The binder covered a largely helical surface of a DUF4864 domain-containing protein from Amylibacter, where methionines and tyrosines formed a hydrophobic patch bordered by arginines and a neighbouring strand. All structures and changes in binding were computed, and none was checked by experiment.

Target sequence: MKKLLISLTMMLCIAFPMQARNNDIESVISDQFKAFQMDDFERAYEFASPNIQRMYGDVDRFSQMVTNGYPMVHRPSRIEFKEQQEKGGVIYQYVYIIDQQGRGFIAEYAMIEMENGWKINGVDIQRSKDIGV

Starting binder: MSEEGKEYLKKFKKIVKKAKKKGFDVISDDLLDHFYEILPELTKQEYILMLRGYIGGLKNYIDNPPEKDEELEKKAKELIKELKKEIEKVKNQ

Predicted complex (target, then binder):
Amino acid sequence: MKKLLISLTMMLCIAFPMQARNNDIESVISDQFKAFQMDDFERAYEFASPNIQRMYGDVDRFSQMVTNGYPMVHRPSRIEFKEQQEKGGVIYQYVYIIDQQGRGFIAEYAMIEMENGWKINGVDIQRSKDIGV
Amino acid sequence: MSEEGKEYLKKFKKIVKKAKKKGFDVISDDLLDHFYEILPELTKQEYILMLRGYIGGLKNYIDNPPEKDEELEKKAKELIKELKKEIEKVKNQ
């Protein structure tokens, strides 16, 4: 009886730190949105994973991709954090984005945890009305 | 340079050439030069990420065209289908 109660208490304490991951992931994504809105592309680039950084090579190429290809990310009107899911060992954060023209998008952020914090390893964006698989 | 990377470079160049003939220049020449340099060394996942980025650029054109052009919009959607097909082929290798 005493050993079981102690074990249950220890399990509950451990479980709470794991929920803090959700807040850390949301903070990383929120901070990158803030950086984009301020045209602080060096800071926005720091939230990208090493894979994404290697893909674009430098901040200038990264910023051009964002401004030309993802205006709903560069200048959102509103964002809303949705569910967080684990799929195949990868944590995905869904974000609802409304652009400056009132159009809705669902963004799927692939998140990886590194020594220096959570990093964005990919984003897949779909129109909310045109959501495919 | 791997055999997969050589094939990635060849296929991506073909897709970009087709896109430019259709009137799409959504990837700057500087970024294209960088992509061509790194493509032979990309992993499968990195190549898929690059193709998804290209789809994103085409989707942005469709959503924010400089001028309304139904013919060009149709061509953009065709290119997106081709890029999605390439992603599926690569996933199944």

Leu31, His34, Phe35 and Ile38 of binder helix 2, with Leu49 and Met50 of helix 3, covered target Met55 and Tyr56. Around them, binder Asp30, Glu46 and Asp63 formed salt bridges with target Arg61, Arg54 and Arg127, respectively. Each variant was made from the current lead, initially this design, and its mutations were kept only if predicted binding improved.

Our calculations indicated that S28Y/R52H/G53K/G56F disfavored complex formation. Binder Ser28 had hydrogen-bonded to target Gln64, while the helix 3 positions had grazed target Tyr70. Replacing the glycines may have crowded the interface, but the variant could not be placed reliably.

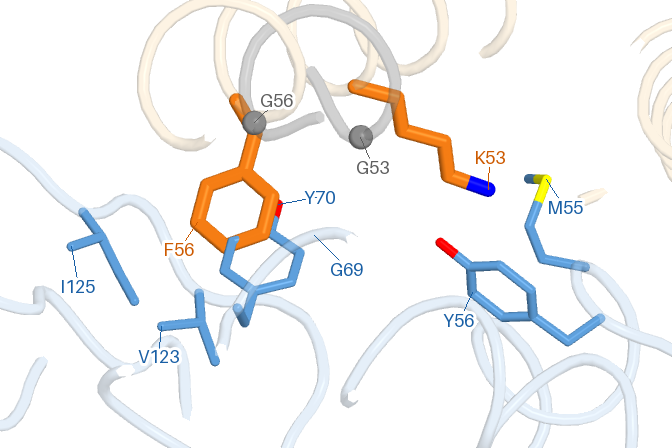
G56F and G53K overlaid on the earlier pose near target Gly69 and Tyr70, with old side chains gray, new ones orange and target residues blue. Each close-up shows one of several predicted models, with close polar atoms joined by dashes; the description keeps to bonds found in a majority of the models.

After D30A/H34F/G56A/N60H, predicted affinity was lower. The mutations removed the charge that paired with target Arg61 and replaced side chains that hydrogen-bonded to the backbone of target Met55 and Asn68. No dependable complex emerged to show which change mattered.

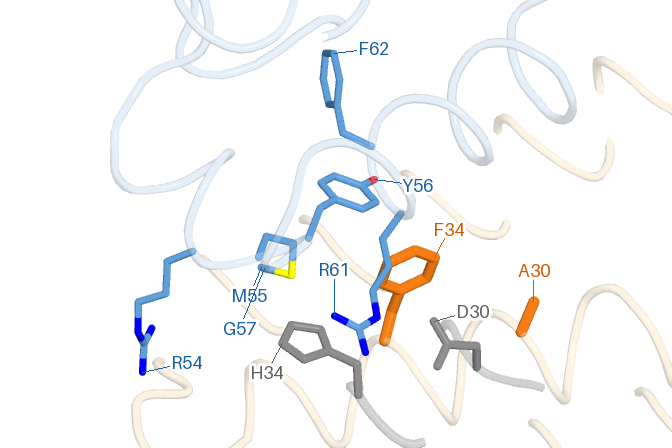
H34F and D30A on the earlier pose, near target Met55, Tyr56 and Arg61.

Modelled binding after L31Y/L42F/G56P/D63H deteriorated. Binder Leu31 had rested against target Tyr56 and Arg61, and binder Asp63 had paired with target Arg127. The new arrangement was uncertain, though proline, lacking a backbone amide hydrogen, may also have disrupted helix 3.

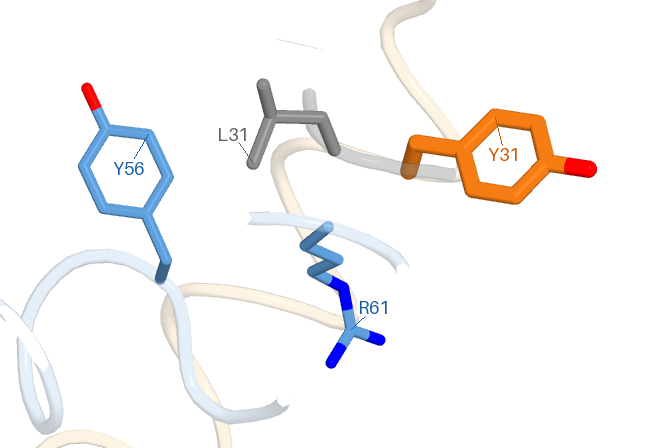
L31Y on the earlier pose, beside target Tyr56 and Arg61.

Calculations indicated that G57F strongly favored complex formation. The helix 3 glycine had scarcely reached target Gly69, whereas phenylalanine lay against target Met65, Asn68 and Gly69. The ring probably filled vacant space, outweighing the loss of binder Asp63's salt bridge to target Arg127. This variant became the current lead.

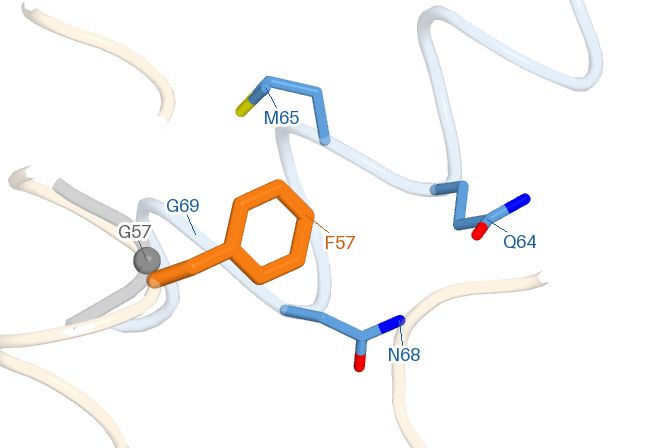
G57F with target Gln64, Met65, Asn68 and Gly69.

After V26D/I38V, expected affinity was much lower. Binder loop residue Val26 had leaned on target Asn68 and hydrogen-bonded to it through its own backbone, and aspartate kept neither contact. The shorter Val38 in binder helix 2 only brushed target Met55.

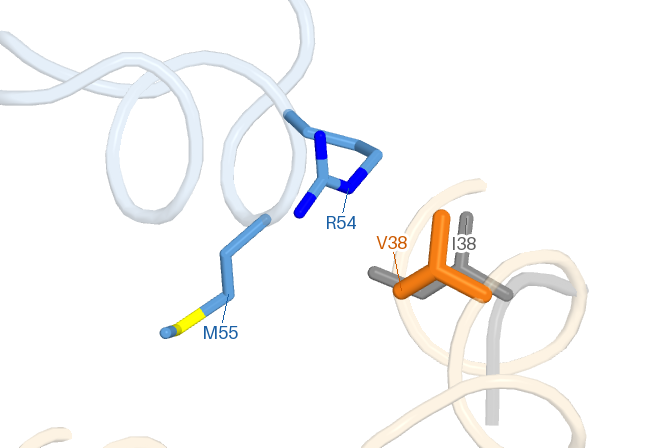
I38V beside target Arg54 and Met55.

Predicted binding after I27P/H34R deteriorated sharply. Binder His34 had hydrogen-bonded to the backbone of target Met55 and Tyr56 while lying against target Arg61. An arginine there might repel Arg61, but no trustworthy pose was found, and the loop proline's effect could not be separated.

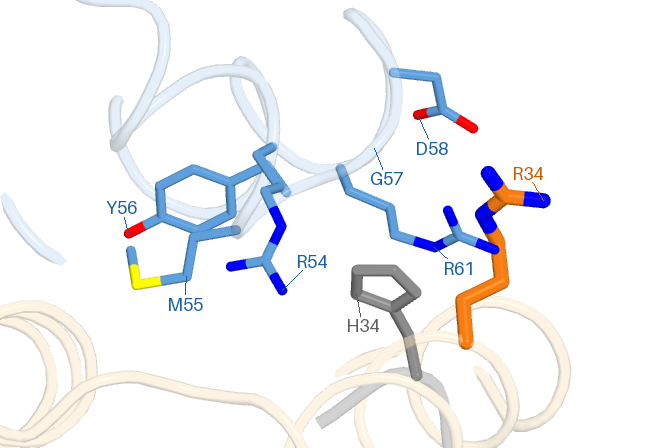
H34R on the earlier pose, near target Met55, Tyr56 and Arg61.

Our calculations indicated that L31H/L42P/G53N/N60F strongly disfavored complex formation. Binder Asn60 had donated a hydrogen bond to the backbone of target Asn68, which a phenylalanine side chain cannot do, and binder Leu31 had offered nonpolar contact to target Arg61 and Gln64. The variant's placement remained unresolved.

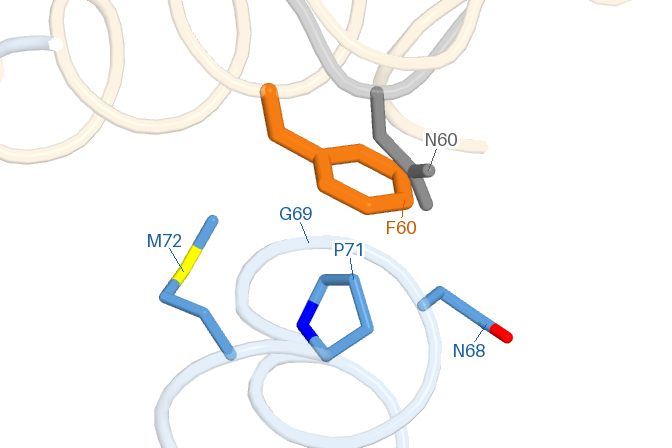
N60F with target Asn68, Gly69, Pro71 and Met72.

After L49N/F57K, computed affinity was far lower. Both mutations put polar groups where helix 3 had made hydrophobic contact, with target Met55 and Met65 respectively. Stripping water from such groups is costly, which may explain why no convincing complex formed.

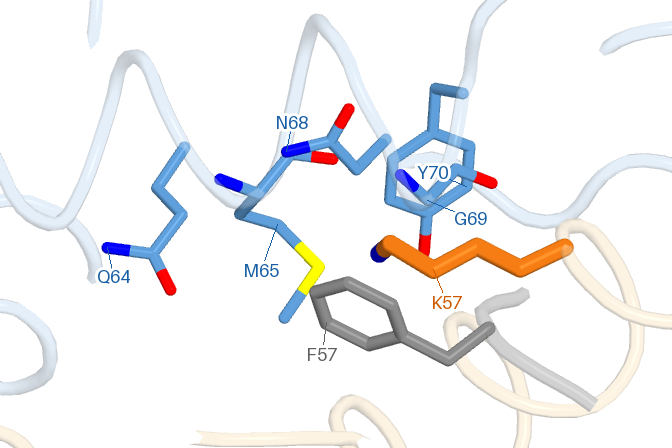
F57K on the earlier pose, facing target Met65, Asn68 and Gly69.

Modelled binding after V26T deteriorated greatly. Threonine is close to valine in shape, yet the loop residue lost both its side-chain contact and its backbone hydrogen bond with target Asn68. Together with the aspartate variant, this suggested that a nonpolar side chain helped position the loop.

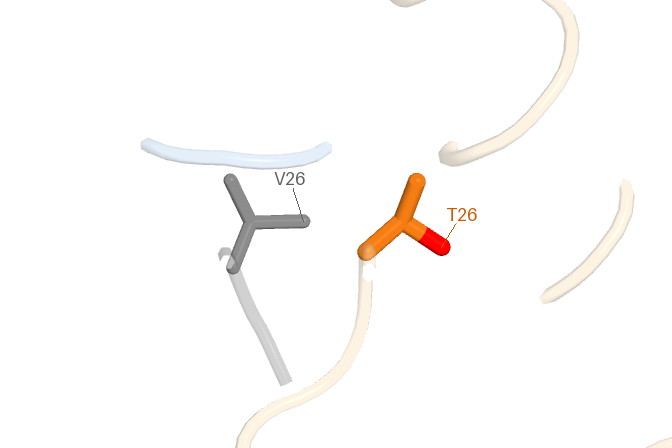
V26T with the old binder laid onto the new pose and no target residue near enough to draw.

Calculations indicated that G53F disfavored complex formation. The new ring on helix 3 reached target Tyr56, Met65 and Tyr70, but binder Leu31 left target Gln64 and binder His34 lost its hydrogen bond to the target Tyr56 backbone. Accommodating the ring may have unsettled helix 2.

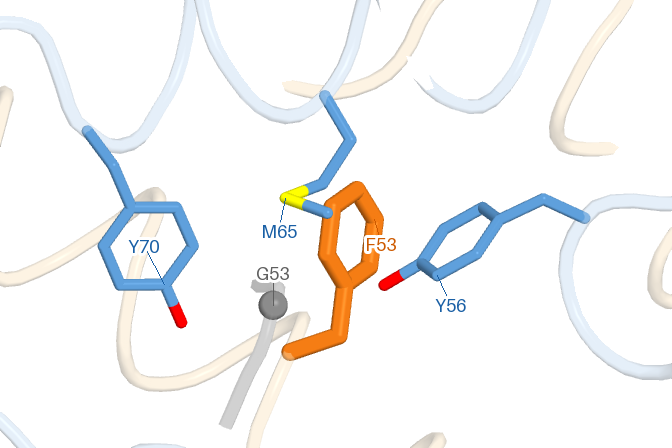
G53F among target Tyr56, Met65 and Tyr70.

After I27Q/L49F/R52N/N60T, predicted affinity was much lower. Binder Arg52 had formed a salt bridge with Asp124 on the target strand, which neutral asparagine could not replace. Binder Leu49 and Asn60 had also engaged the target, and without a reliable pose the cause stayed open.

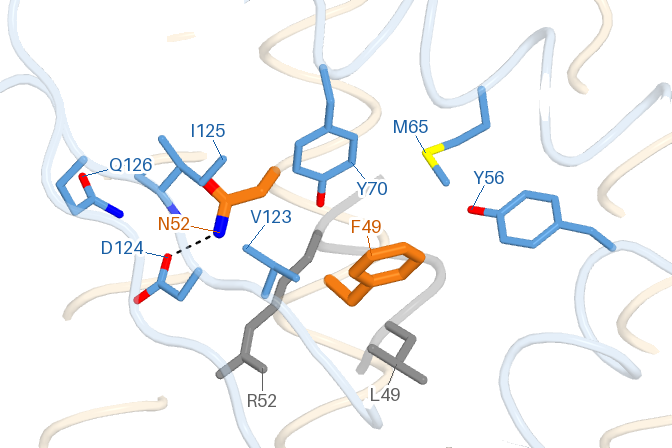
L49F and R52N with target Tyr56, Tyr70 and Asp124.

Computed binding after G53F/G56Q improved. Binder Gln56 hydrogen-bonded to the backbone of target Gly69, which glycine had hardly touched, and lay along target Tyr70 and Ile125. Binder Phe53 now met target Ile52, Met55, Tyr56 and Tyr70. Since G53F alone had been unfavorable, glutamine made the difference in this pairing, although it was not tried by itself. Both mutations joined G57F in the current lead.

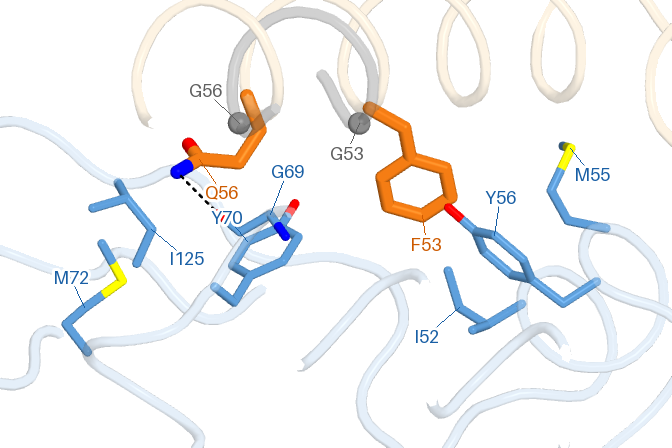
G56Q and G53F with target Met55, Tyr56, Gly69, Tyr70 and Ile125.

Our calculations indicated that K14E/N64D disfavored complex formation. Binder loop residue Asn64 had hydrogen-bonded to target Arg103, but aspartate made only glancing contact despite its complementary charge. Position 14 in binder helix 1 had no persistent target contact either way, though an indirect effect remained possible.

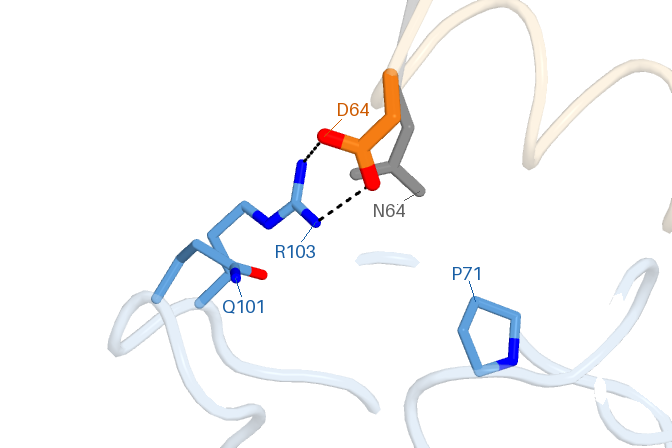
N64D near target Pro71, Gln101 and Arg103.

After H34S/E46A/L49K/D63S, expected affinity was far lower. The variant gave up binder His34 and the acids that paired with target Arg54 and Arg127, and it put a charge where leucine had covered target Ile52 and Met55. Any of these could have contributed, and no clear binding mode emerged.

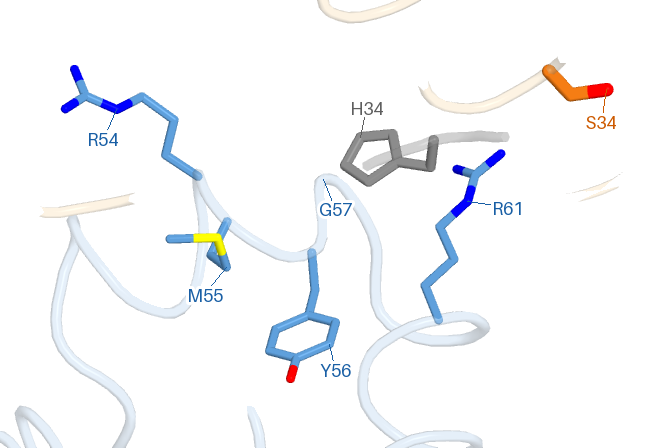
H34S on the earlier pose, near target Met55, Tyr56 and Arg61.

Predicted binding after V16A/D25N/I27P/Q45E improved. In the binder loop, Pro27 settled against target Asn68, Asn25 lightly touched the same residue, and Ser28 gained a backbone hydrogen bond to target Gln64. Binder positions 16 and 45 made no lasting target contact. Proline may have stiffened the loop usefully, but it was never tried alone and had appeared in an unfavorable variant with H34R. All four mutations entered the current lead.

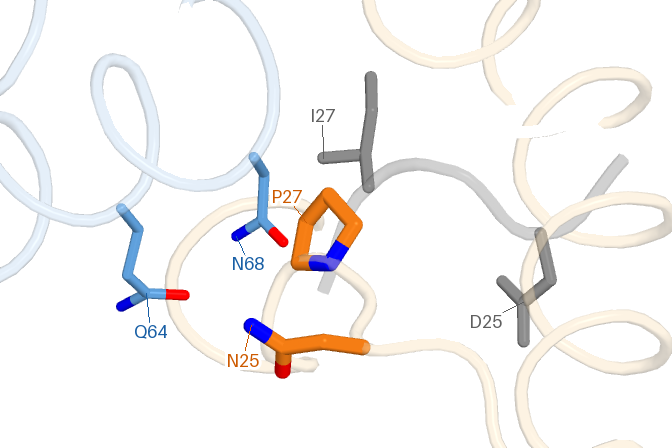
I27P and D25N beside target Gln64 and Asn68.

Calculations indicated that D30N/M50L/F53M/Q56R strongly disfavored complex formation. Binder Asn30 offered target Arg61 a hydrogen bond in place of a salt bridge. On helix 3, Met53 only skimmed the target, and Arg56 kept target Tyr70 but lost Gly69 and Ile125. Closer contact between binder Leu50 and target Met55 apparently did not compensate.

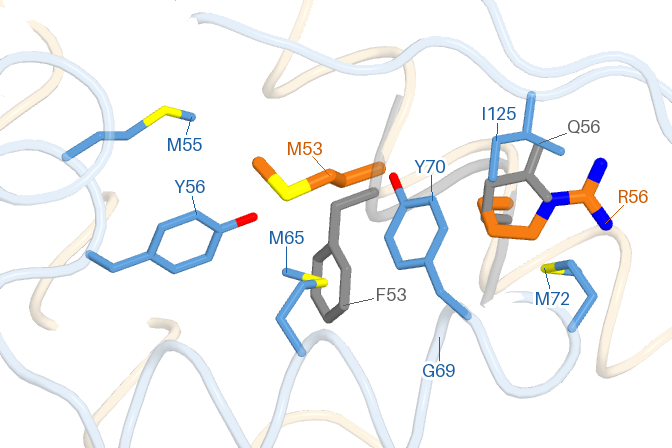
Q56R and F53M with target Met65, Gly69, Tyr70 and Ile125.

After D30E/L31I/F35Y/F53A, modelled affinity was lower. Binder Glu30 hydrogen-bonded to target Gln64 instead of pairing with Arg61, and binder Ala53 lost the ring's contacts with target Met65, Asn68 and Gly69. These losses seemed to outweigh binder Ile31 reaching target Met65 and binder Tyr35 hydrogen-bonding to target Tyr56.

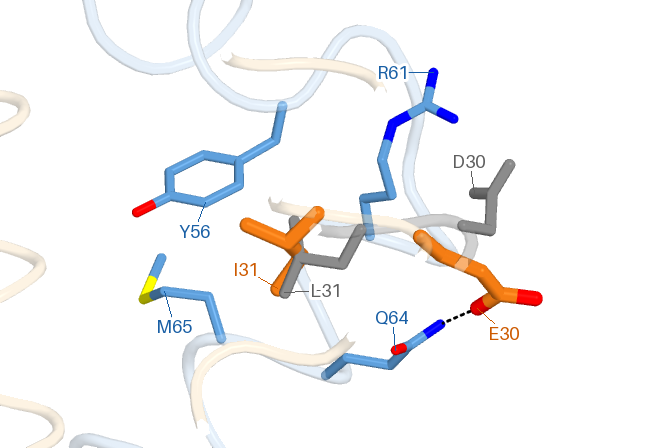
L31I and D30E with target Tyr56, Arg61, Gln64 and Met65.

The best design carried V16A/D25N/I27P/Q45E/G53F/G56Q/G57F. Its interface was modelled with confidence, and it was predicted to bind far better than the starting binder.

Final binder: MSEEGKEYLKKFKKIAKKAKKKGFNVPSDDLLDHFYEILPELTKEEYILMLRFYIQFLKNYIDNPPEKDEELEKKAKELIKELKKEIEKVKNQ

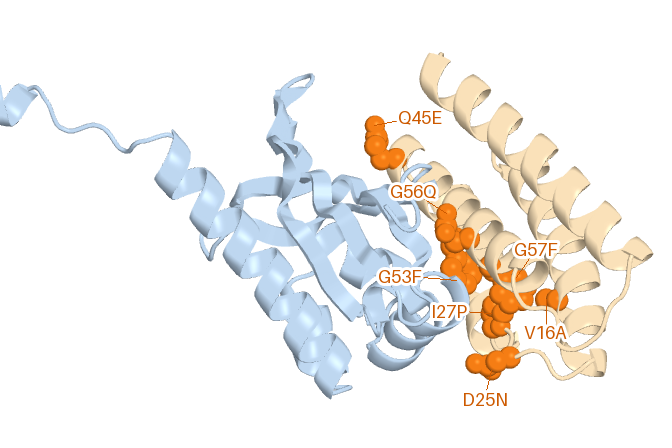
The final complex, with the target pale blue, the binder pale orange and side chains that differ from the start as orange spheres.

Overall, the predictions favored a binder whose helix 3 filled the space over target Met65, Asn68, Gly69 and Tyr70. Binder Phe57 gave the clearest gain, while Phe53 was favored only alongside Gln56, whose long, neutral side chain could both pack and reach the target backbone. In the binder loop, the calculations preferred nonpolar Val26, with Pro27 a plausible partner for target Asn68.

The favored designs also kept binder Leu31, Phe35, Ile38 and Leu49 as a hydrophobic cover for target Met55 and Tyr56, and binder His34 and Asn60 as hydrogen-bond donors to the target backbone. At the rim, binder Asp30, Glu46, Arg52 and Asp63 ended up paired with target Arg61, Arg54, Asp124 and Arg103, respectively. Most of these positions were changed only in combination, so their individual roles remained inferences. The predictions argued against polar residues at binder positions 26, 49 and 57, against removing the rim charges, and against adding bulk at the expense of existing hydrogen bonds.